User: A tryptophan on a helix marks this site on a toxin-antitoxin system antitoxin component of the TIGR02293 family. The binder is a nanobody.

Target sequence: MTTVSPAKIAAVMALTPLPRSFAELDDRVRGGLPKSALRASVEHVARTTEERRNLLFRIIPEATFKRRRDLLNPDESEKAERLARVFATAEYVWDSEADAREFLNIPHPLLDGRTPLDVSMTELGARRVEELLWKLFYGIPA

Starting nanobody: DVQLVESGGGLVQPGGSLRLSCAASESIFSDYVMAWYRQGPGEQRELVAVIFTDGAAAYADSVKGRFTISRDNAKNMVYLLMSNLRPEDTAVYYCNRIYGSPWGQGTQVTVSS

The two are predicted to dock like this:
């Protein structure tokens, strides 16, 4: 019985060095993640260059993103980590980056016909998507 | 942030039972998938049981049929009922959300004759 490690989540965000614990990952998020962490997370999730840009803009306004020198603020960093966590979980459950991306972008009947990506844009929604993924992994009827 | 306090551990003979408790500081505890983990001496922390927000549960093969995870959302509590305990169940037990952080101090379970 296993779960997604903090190193796997950090790898989606292209963070180096990889954190050894969730406490370490949380400390980095609270301290501000690099802009590249959000770009890396969005790149895993989005299917096209246009979708990538639109998703990035939903998370942080373009003008604000351009003004960031190196680091995201804590709120933006939490959104980047959340997206990375949802993706890392989907990749773990489907054992395929391509299948994980497909899952996130296709409307799901158990999410009221919304895509898991769209649902994941809120904290509560992300928890619903993660719970669906873990139920699928452990063979639990949703 | 959620603060987690584990309790109910102790010394027990093989075949015995213990009930572990996990208290959470936040009223939104019911909105999380919760889990029990354990860490034996010199070992990595391992996930032993998961309880979903609707009460469905999953277990590691090593504890299936012997351990029961449950939750009381009104009290912000998660429990682990451990039965037919074996020496290999000796560990510090922790509760957390499934992506857990921060960790509590845990509660020591020692199964020895």
């Amino acid at each position: 019985m296993t779960t997604v490690s903090p190193a796997k989540i950090a790898a989606v965000m292209a963070l180096t060095p990889l954190p050894r614990s969730f406490a370490e990952l949380d400390d980095r998020v609270r301290g501000g993640l690099p802009k590249s962490a959000l770009r890396a997370s969005v790149e895993h999730v989005a299917r096209t260059t246009e979708e990538r840009r639109n998703l990035l803009f939903r998370i942080i306004p373009e003008a604000t993103f351009k003004r960031r020198r190196d680091l995201l603020n804590p709120d933006e960093s939490e959104k980047a980590e959340r997206l990375a966590r949802v993706f890392a979980t989907a990749e773990y459950v489907w054992d395929s980056e391509a299948d994980a991306r497909e899952f996130l972008n296709i409307p799901h009947p158990l999410l009221d016909g919304r895509t898991p990506l769209d649902v994941s844009m809120t904290e509560l929604g992300a928890r619903r998507v993660e719970e669906l993924l873990w139920k699928l992994f452990y063979g639990i009827p949703a | 942030d959620v603060q987690l306090v584990e309790s109910g551990g102790g010394l027990v003979q093989p075949g015995g039972s213990l009930r572990l408790s996990c208290a959470a500081s936040e009223s939104i505890f019911s909105d999380y998938v919760m889990a029990w983990y354990r860490q034996g001496p010199g070992e990595q922390r391992e996930l032993v049981a998961v309880i979903f927000t609707d009460g469905a549960a999953a277990y590691a093969d090593s504890v299936k049929g012997r351990f029961t995870i449950s939750r009381d959302n009104a009290k912000n509590m998660v429990y682990l009922l451990m039965s037919n305990l074996r020496p290999e169940d000796t560990a510090v037990y922790y509760c957390n959300r499934i992506y857990g952080s921060p960790w509590g101090q845990g509660t020591q379970v020692t199964v020895s004759s």

How do they meet?

Advisor: That tryptophan, the target's Trp134, touches the binder's Phe52 in CDR2 and Ile98 and Tyr99 in CDR3. Numbering runs sequentially along each chain, not by an antibody scheme. All structures and outcomes here are computed by modelling and scoring interfaces, and none is measured.

User: What comes of changing the binder's tyrosine 32 to tryptophan in CDR1 and isoleucine 98 to leucine in CDR3?

Advisor: The pair ranks far worse than the start. Tyr32 lies against the target's Arg127 and hydrogen bonds to it, while Ile98 touches the target's Trp134 and makes a backbone hydrogen bond to Thr3. The variant has no reliably predicted placement, and neither change can be blamed separately.

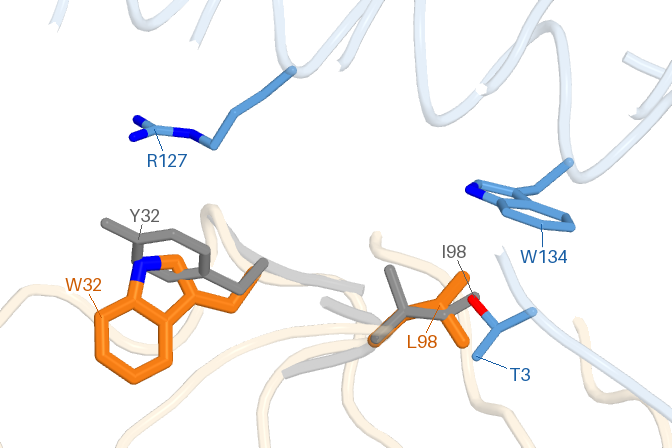
Tyrosine 32 to tryptophan and isoleucine 98 to leucine, with old side chains gray, new ones orange, and the target's Thr3, Arg127 and Trp134 blue. Each close-up shows one of several predicted models, with close polar atoms joined by dashes; the text follows the consensus of the predictions, so the two can differ.

User: And tyrosine 32 to histidine alone?

Advisor: It is far inferior to the start by the score. The model cannot settle on a complex. The shorter histidine may lose tyrosine's hold on the target's Arg127 while still needing room for a ring.

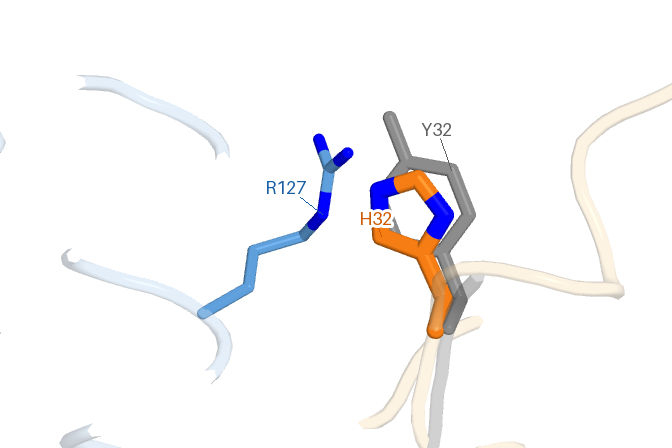
Tyrosine 32 to histidine, beside the target's Arg127.

User: How about tyrosine 32 to aspartate, with valine 50 to isoleucine in CDR2?

Advisor: This step ranks far better, and both changes carry forward into the best design so far. Asp32 replaces tyrosine's contacts with a salt bridge to the target's Arg127. The larger Ile50 keeps valine's contact with the target's Met1 and also reaches Tyr138.

Elsewhere, the binder's Arg97 comes near the similarly charged Arg127, and its Ile98 trades the hydrogen bond to the target's Thr3 for packing. Charge pairing or fuller hydrophobic contact could explain the gain, but the step does not separate them.

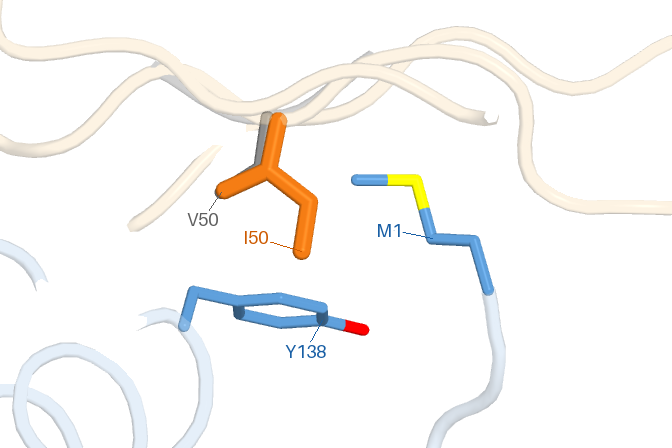
Valine 50 to isoleucine, with the target's Met1 and Tyr138.

User: What about phenylalanine 52 to glutamate in CDR2, plus glycine 100 to tryptophan in CDR3?

Advisor: By the model, this is far less likely to bind than the best design so far. Phe52 nestles among the target's Glu131, Trp134, Lys135 and Ile140, while Gly100 grazes its Phe22. No dependable arrangement emerges afterward. Putting charge in place of a packed ring could be responsible, as could adding bulk at the glycine.

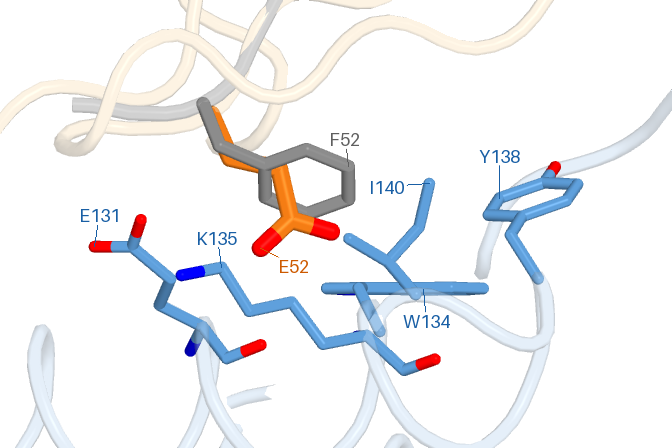
Phenylalanine 52 to glutamate, among the target's Glu131, Trp134, Lys135 and Ile140.

User: How does tyrosine 59 to phenylalanine in CDR2 fare?

Advisor: It ranks about the same and is not kept. Either ring only brushes the target's Met1, so the hydroxyl appears to contribute little.

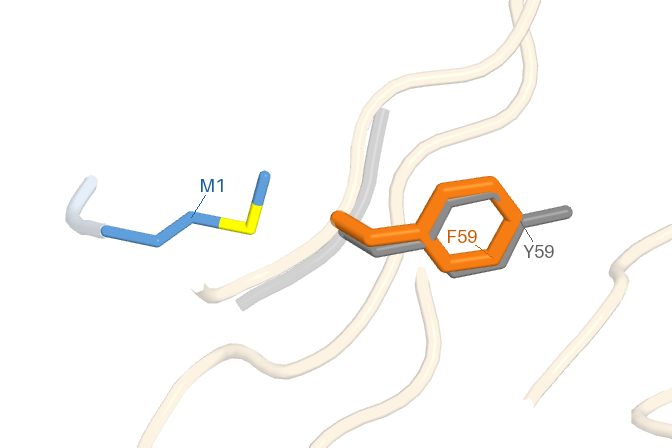
Tyrosine 59 to phenylalanine, near the target's Met1.

User: And tyrosine 99 to asparagine in CDR3?

Advisor: That is inferior by the score. Tyr99 rests against the target's Phe22, Arg85 and Glu130 and hydrogen bonds to Thr89 and Trp134. Asn99 retains the Phe22 contact and bonds to the target's Thr3 instead. It is probably too short to reach tyrosine's polar partners or fill the same space.

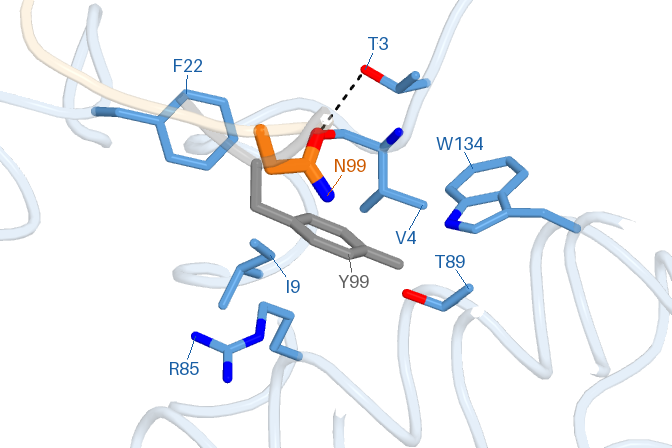
Tyrosine 99 to asparagine, with the target's Thr3, Phe22, Arg85, Thr89 and Trp134.

User: What does isoleucine 28 to phenylalanine in CDR1 do?

Advisor: The ranking is essentially unchanged, and the change is not adopted at this step. Neither side chain makes a lasting contact with the target.

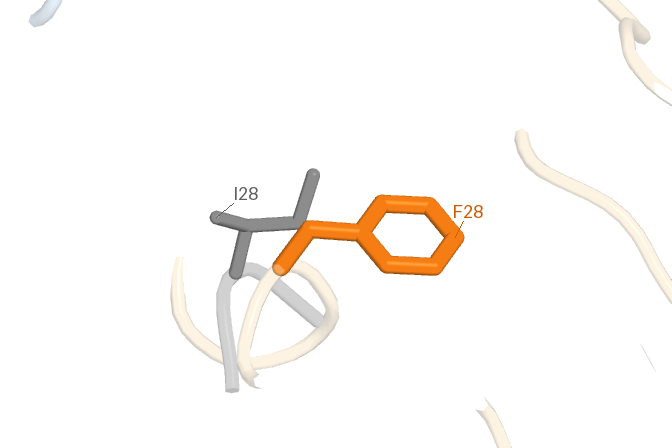
Isoleucine 28 to phenylalanine, with no target residue close enough to draw.

User: And alanine 56 to leucine in CDR2?

Advisor: It is about level by the score, so alanine stays. Ala56 skims the target's Ile140, whereas leucine sits against both Ile140 and Pro141. The extra hydrophobic contact brings no evident predicted benefit.

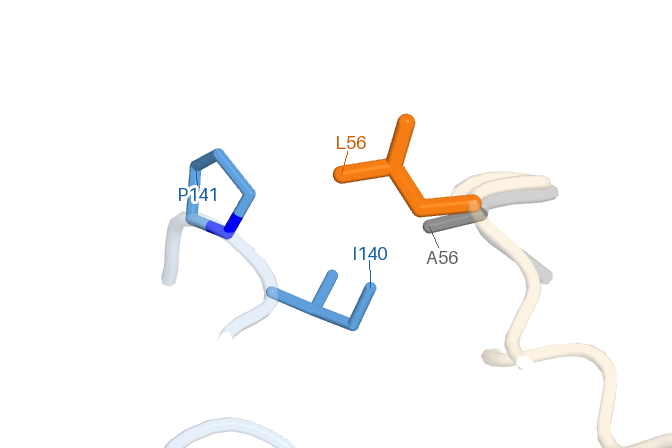
Alanine 56 to leucine, beside the target's Ile140 and Pro141.

User: What happens with glycine 100 to arginine in CDR3?

Advisor: Binding becomes far less likely, by the model. Glycine has only a glancing contact with the target's Phe22, and the arginine variant cannot be placed with confidence. Together with the earlier tryptophan variant, this suggests that the loop needs glycine's small size or backbone freedom.

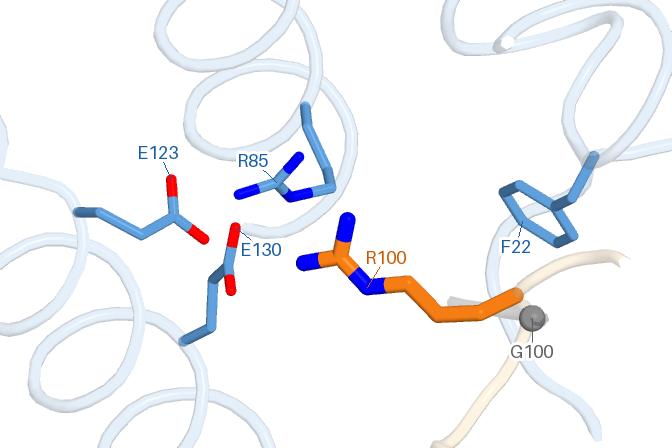
Glycine 100 to arginine, with the target's Phe22, Arg85, Glu123 and Glu130.

User: What about aspartate 32 to alanine in CDR1?

Advisor: Alanine is superior by the score and joins Ile50 in the best design so far. The salt bridge to the target's Arg127 disappears, and Ala32 has no consistent partner. However, the binder's Tyr99 gains packing against the target's Val4 and Trp134, and its Ser101 against Phe22, while its Ile98 leaves Thr3.

A small residue here may let CDR3 settle more closely. The salt bridge is evidently dispensable, so the earlier gain may have come from removing the ring, adding Ile50, or both.

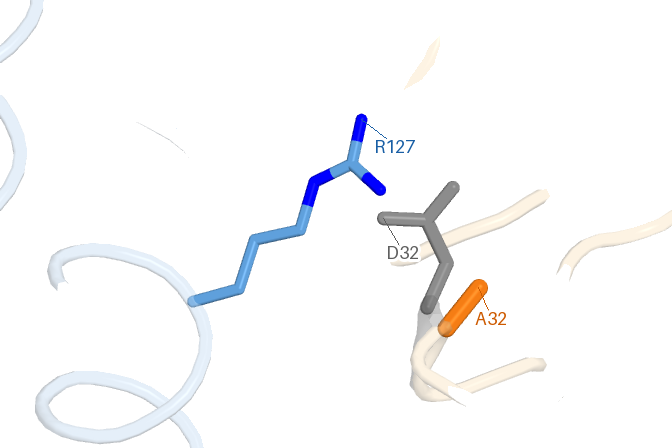
Aspartate 32 to alanine, near the target's Arg127.

User: How does tyrosine 99 to phenylalanine in CDR3 compare?

Advisor: It ranks far worse than the best design so far. Tyr99 is now surrounded by the target's Val4, Ile9, Phe22, Arg85, Glu130 and Trp134, with hydrogen bonds to Thr89 and Trp134. Phenylalanine lacks only the hydroxyl, yet yields no trustworthy complex, which implies that those bonds matter. Asparagine may have lost less because it found another polar partner.

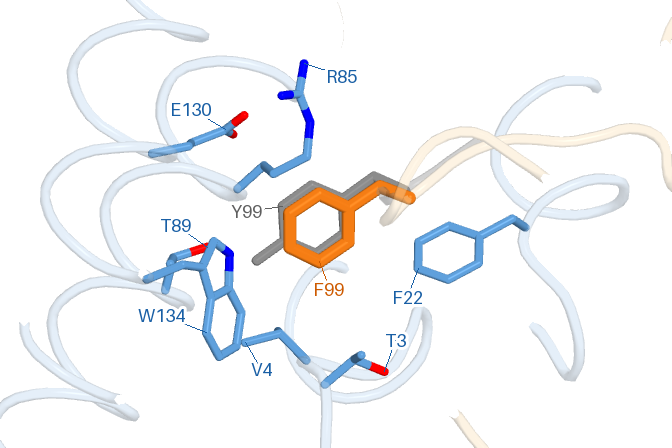
Tyrosine 99 to phenylalanine, among the target's Phe22, Arg85, Thr89, Glu130 and Trp134.

User: And alanine 56 to glutamate in CDR2?

Advisor: By the score, it is far inferior. Glutamate makes fuller contact with the target's Ile140 than alanine does, but the binder's Ile50 and Ala60 both lose the target's Met1. Since leucine was tolerated, the likelier problem is charge beside a hydrophobic residue rather than size.

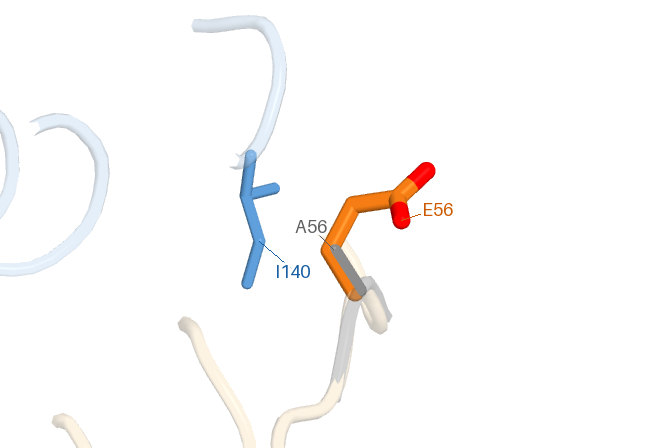
Alanine 56 to glutamate, beside the target's Ile140.

User: What follows from phenylalanine 29 to leucine in CDR1 with serine 101 to threonine in CDR3?

Advisor: The pair ranks about equally with the best design so far and is left out. Position 29 has no stable target contact either way. Ser101 touches the target's Phe22 and Ala23 and hydrogen bonds to the Ala23 backbone. Thr101 keeps only Phe22, while the binder's Ile98 regains the target's Thr3. These shifts may be minor or may cancel.

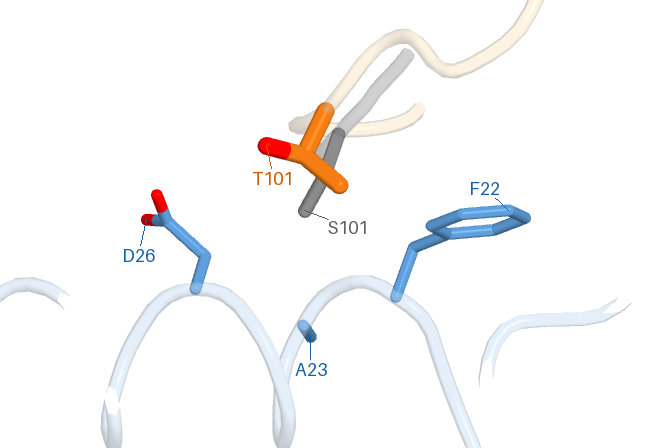
Serine 101 to threonine, with the target's Phe22, Ala23 and Asp26.

User: What about phenylalanine 52 to aspartate in CDR2?

Advisor: The model makes this far less likely to bind. No convincing placement remains. A short acid presumably cannot replace the ring's packing against the target's Trp134 and Ile140, and it may repel the target's Glu131.

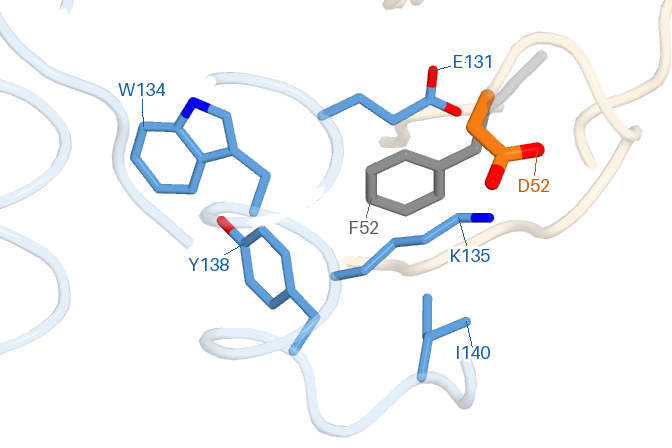
Phenylalanine 52 to aspartate, among the target's Glu131, Trp134, Lys135 and Ile140.

User: And phenylalanine 52 to tyrosine?

Advisor: This also ranks far worse. The ring is preserved, but the predicted complex becomes uncertain. The space between the target's Glu131, Trp134, Lys135 and Ile140 may offer a hydroxyl neither room nor a partner. A snug site preferring a nonpolar group would fit the acidic variants too.

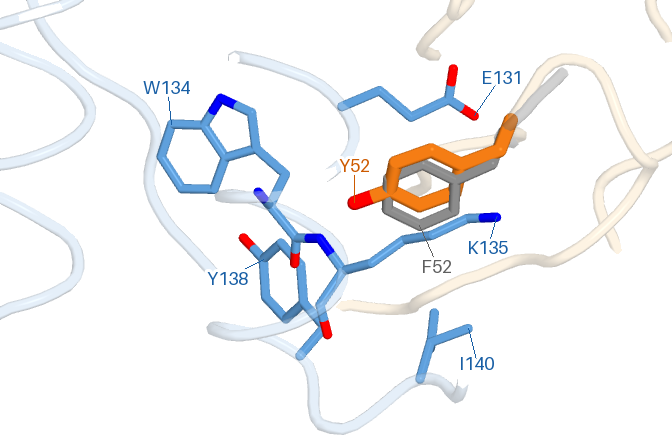
Phenylalanine 52 to tyrosine, among the target's Glu131, Trp134, Lys135 and Ile140.

User: How does alanine 58 to methionine in CDR2 fare?

Advisor: Methionine is far inferior by the score. Ala58 sits directly against the target's Tyr138, and the variant has no clear docking position. A methyl group probably fits where a long side chain crowds the surfaces apart.

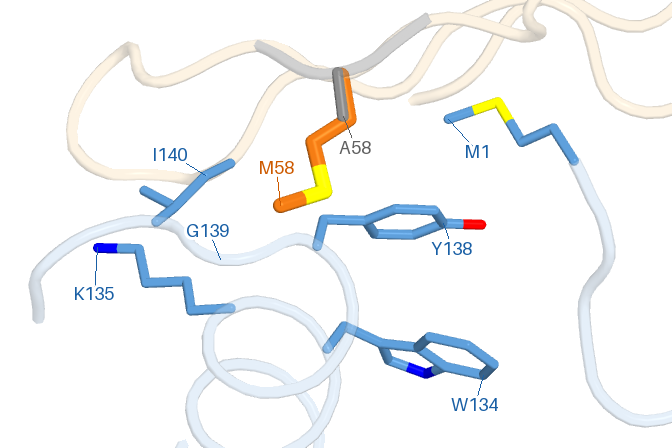
Alanine 58 to methionine, with the target's Met1, Trp134, Tyr138 and Ile140.

User: What does isoleucine 28 to phenylalanine do now that Ala32 is present?

Advisor: This time it ranks better and is kept. Neither residue at 28 holds on to the target, but the binder's Ser30 gains a backbone hydrogen bond to the target's Arg127. Phenylalanine may reshape CDR1 indirectly. The same change was neutral alongside Asp32, so its effect seems to depend on its surroundings.

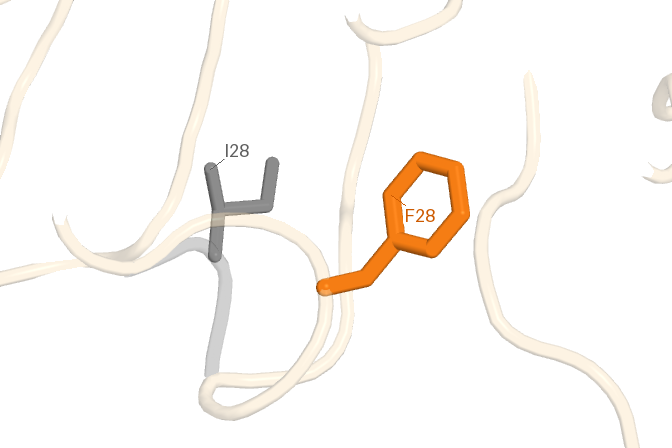
Isoleucine 28 to phenylalanine, with no target residue close enough to draw.

User: Which design is best overall?

Advisor: It combines isoleucine 28 to phenylalanine, tyrosine 32 to alanine and valine 50 to isoleucine. It ranks far better than the start, and its interface is confidently predicted.

Final sequence: DVQLVESGGGLVQPGGSLRLSCAASESFFSDAVMAWYRQGPGEQRELVAIIFTDGAAAYADSVKGRFTISRDNAKNMVYLLMSNLRPEDTAVYYCNRIYGSPWGQGTQVTVSS

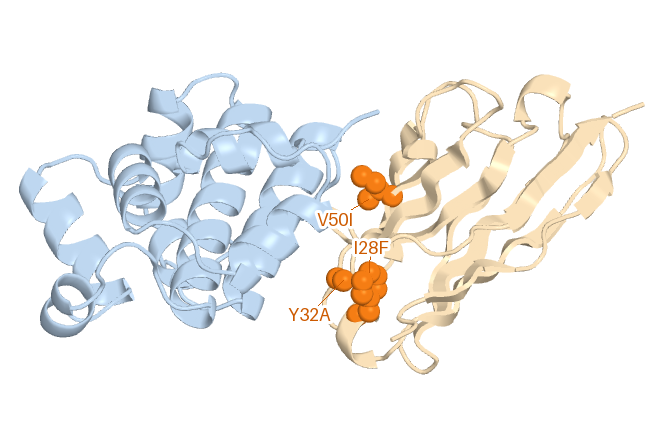
The whole final complex, with the target pale blue, the binder pale orange, and side chains that differ from the start as orange spheres.

User: So what does this target want from a binder?

Advisor: The predictions favor two particular rings around the target's Trp134: phenylalanine at binder position 52 for nonpolar packing, and tyrosine at 99 to hydrogen bond with the target's Thr89 and Trp134. The binder's hydrophobic Ile50 and small Ala58 cover the target's Tyr138. Its Thr53 hydrogen bonds to the target's Glu131 and its Asp54 pairs with Lys135, although no step tests either.

Around that core, the predictions favor little bulk on the binder, with alanine at 32 and 58 and glycine at 100, and they prefer Phe28 once Ala32 is in place. They disfavor acids at 52 or 56, adding a hydroxyl at 52, removing the one at 99, histidine at 32, and long side chains at 58 or 100.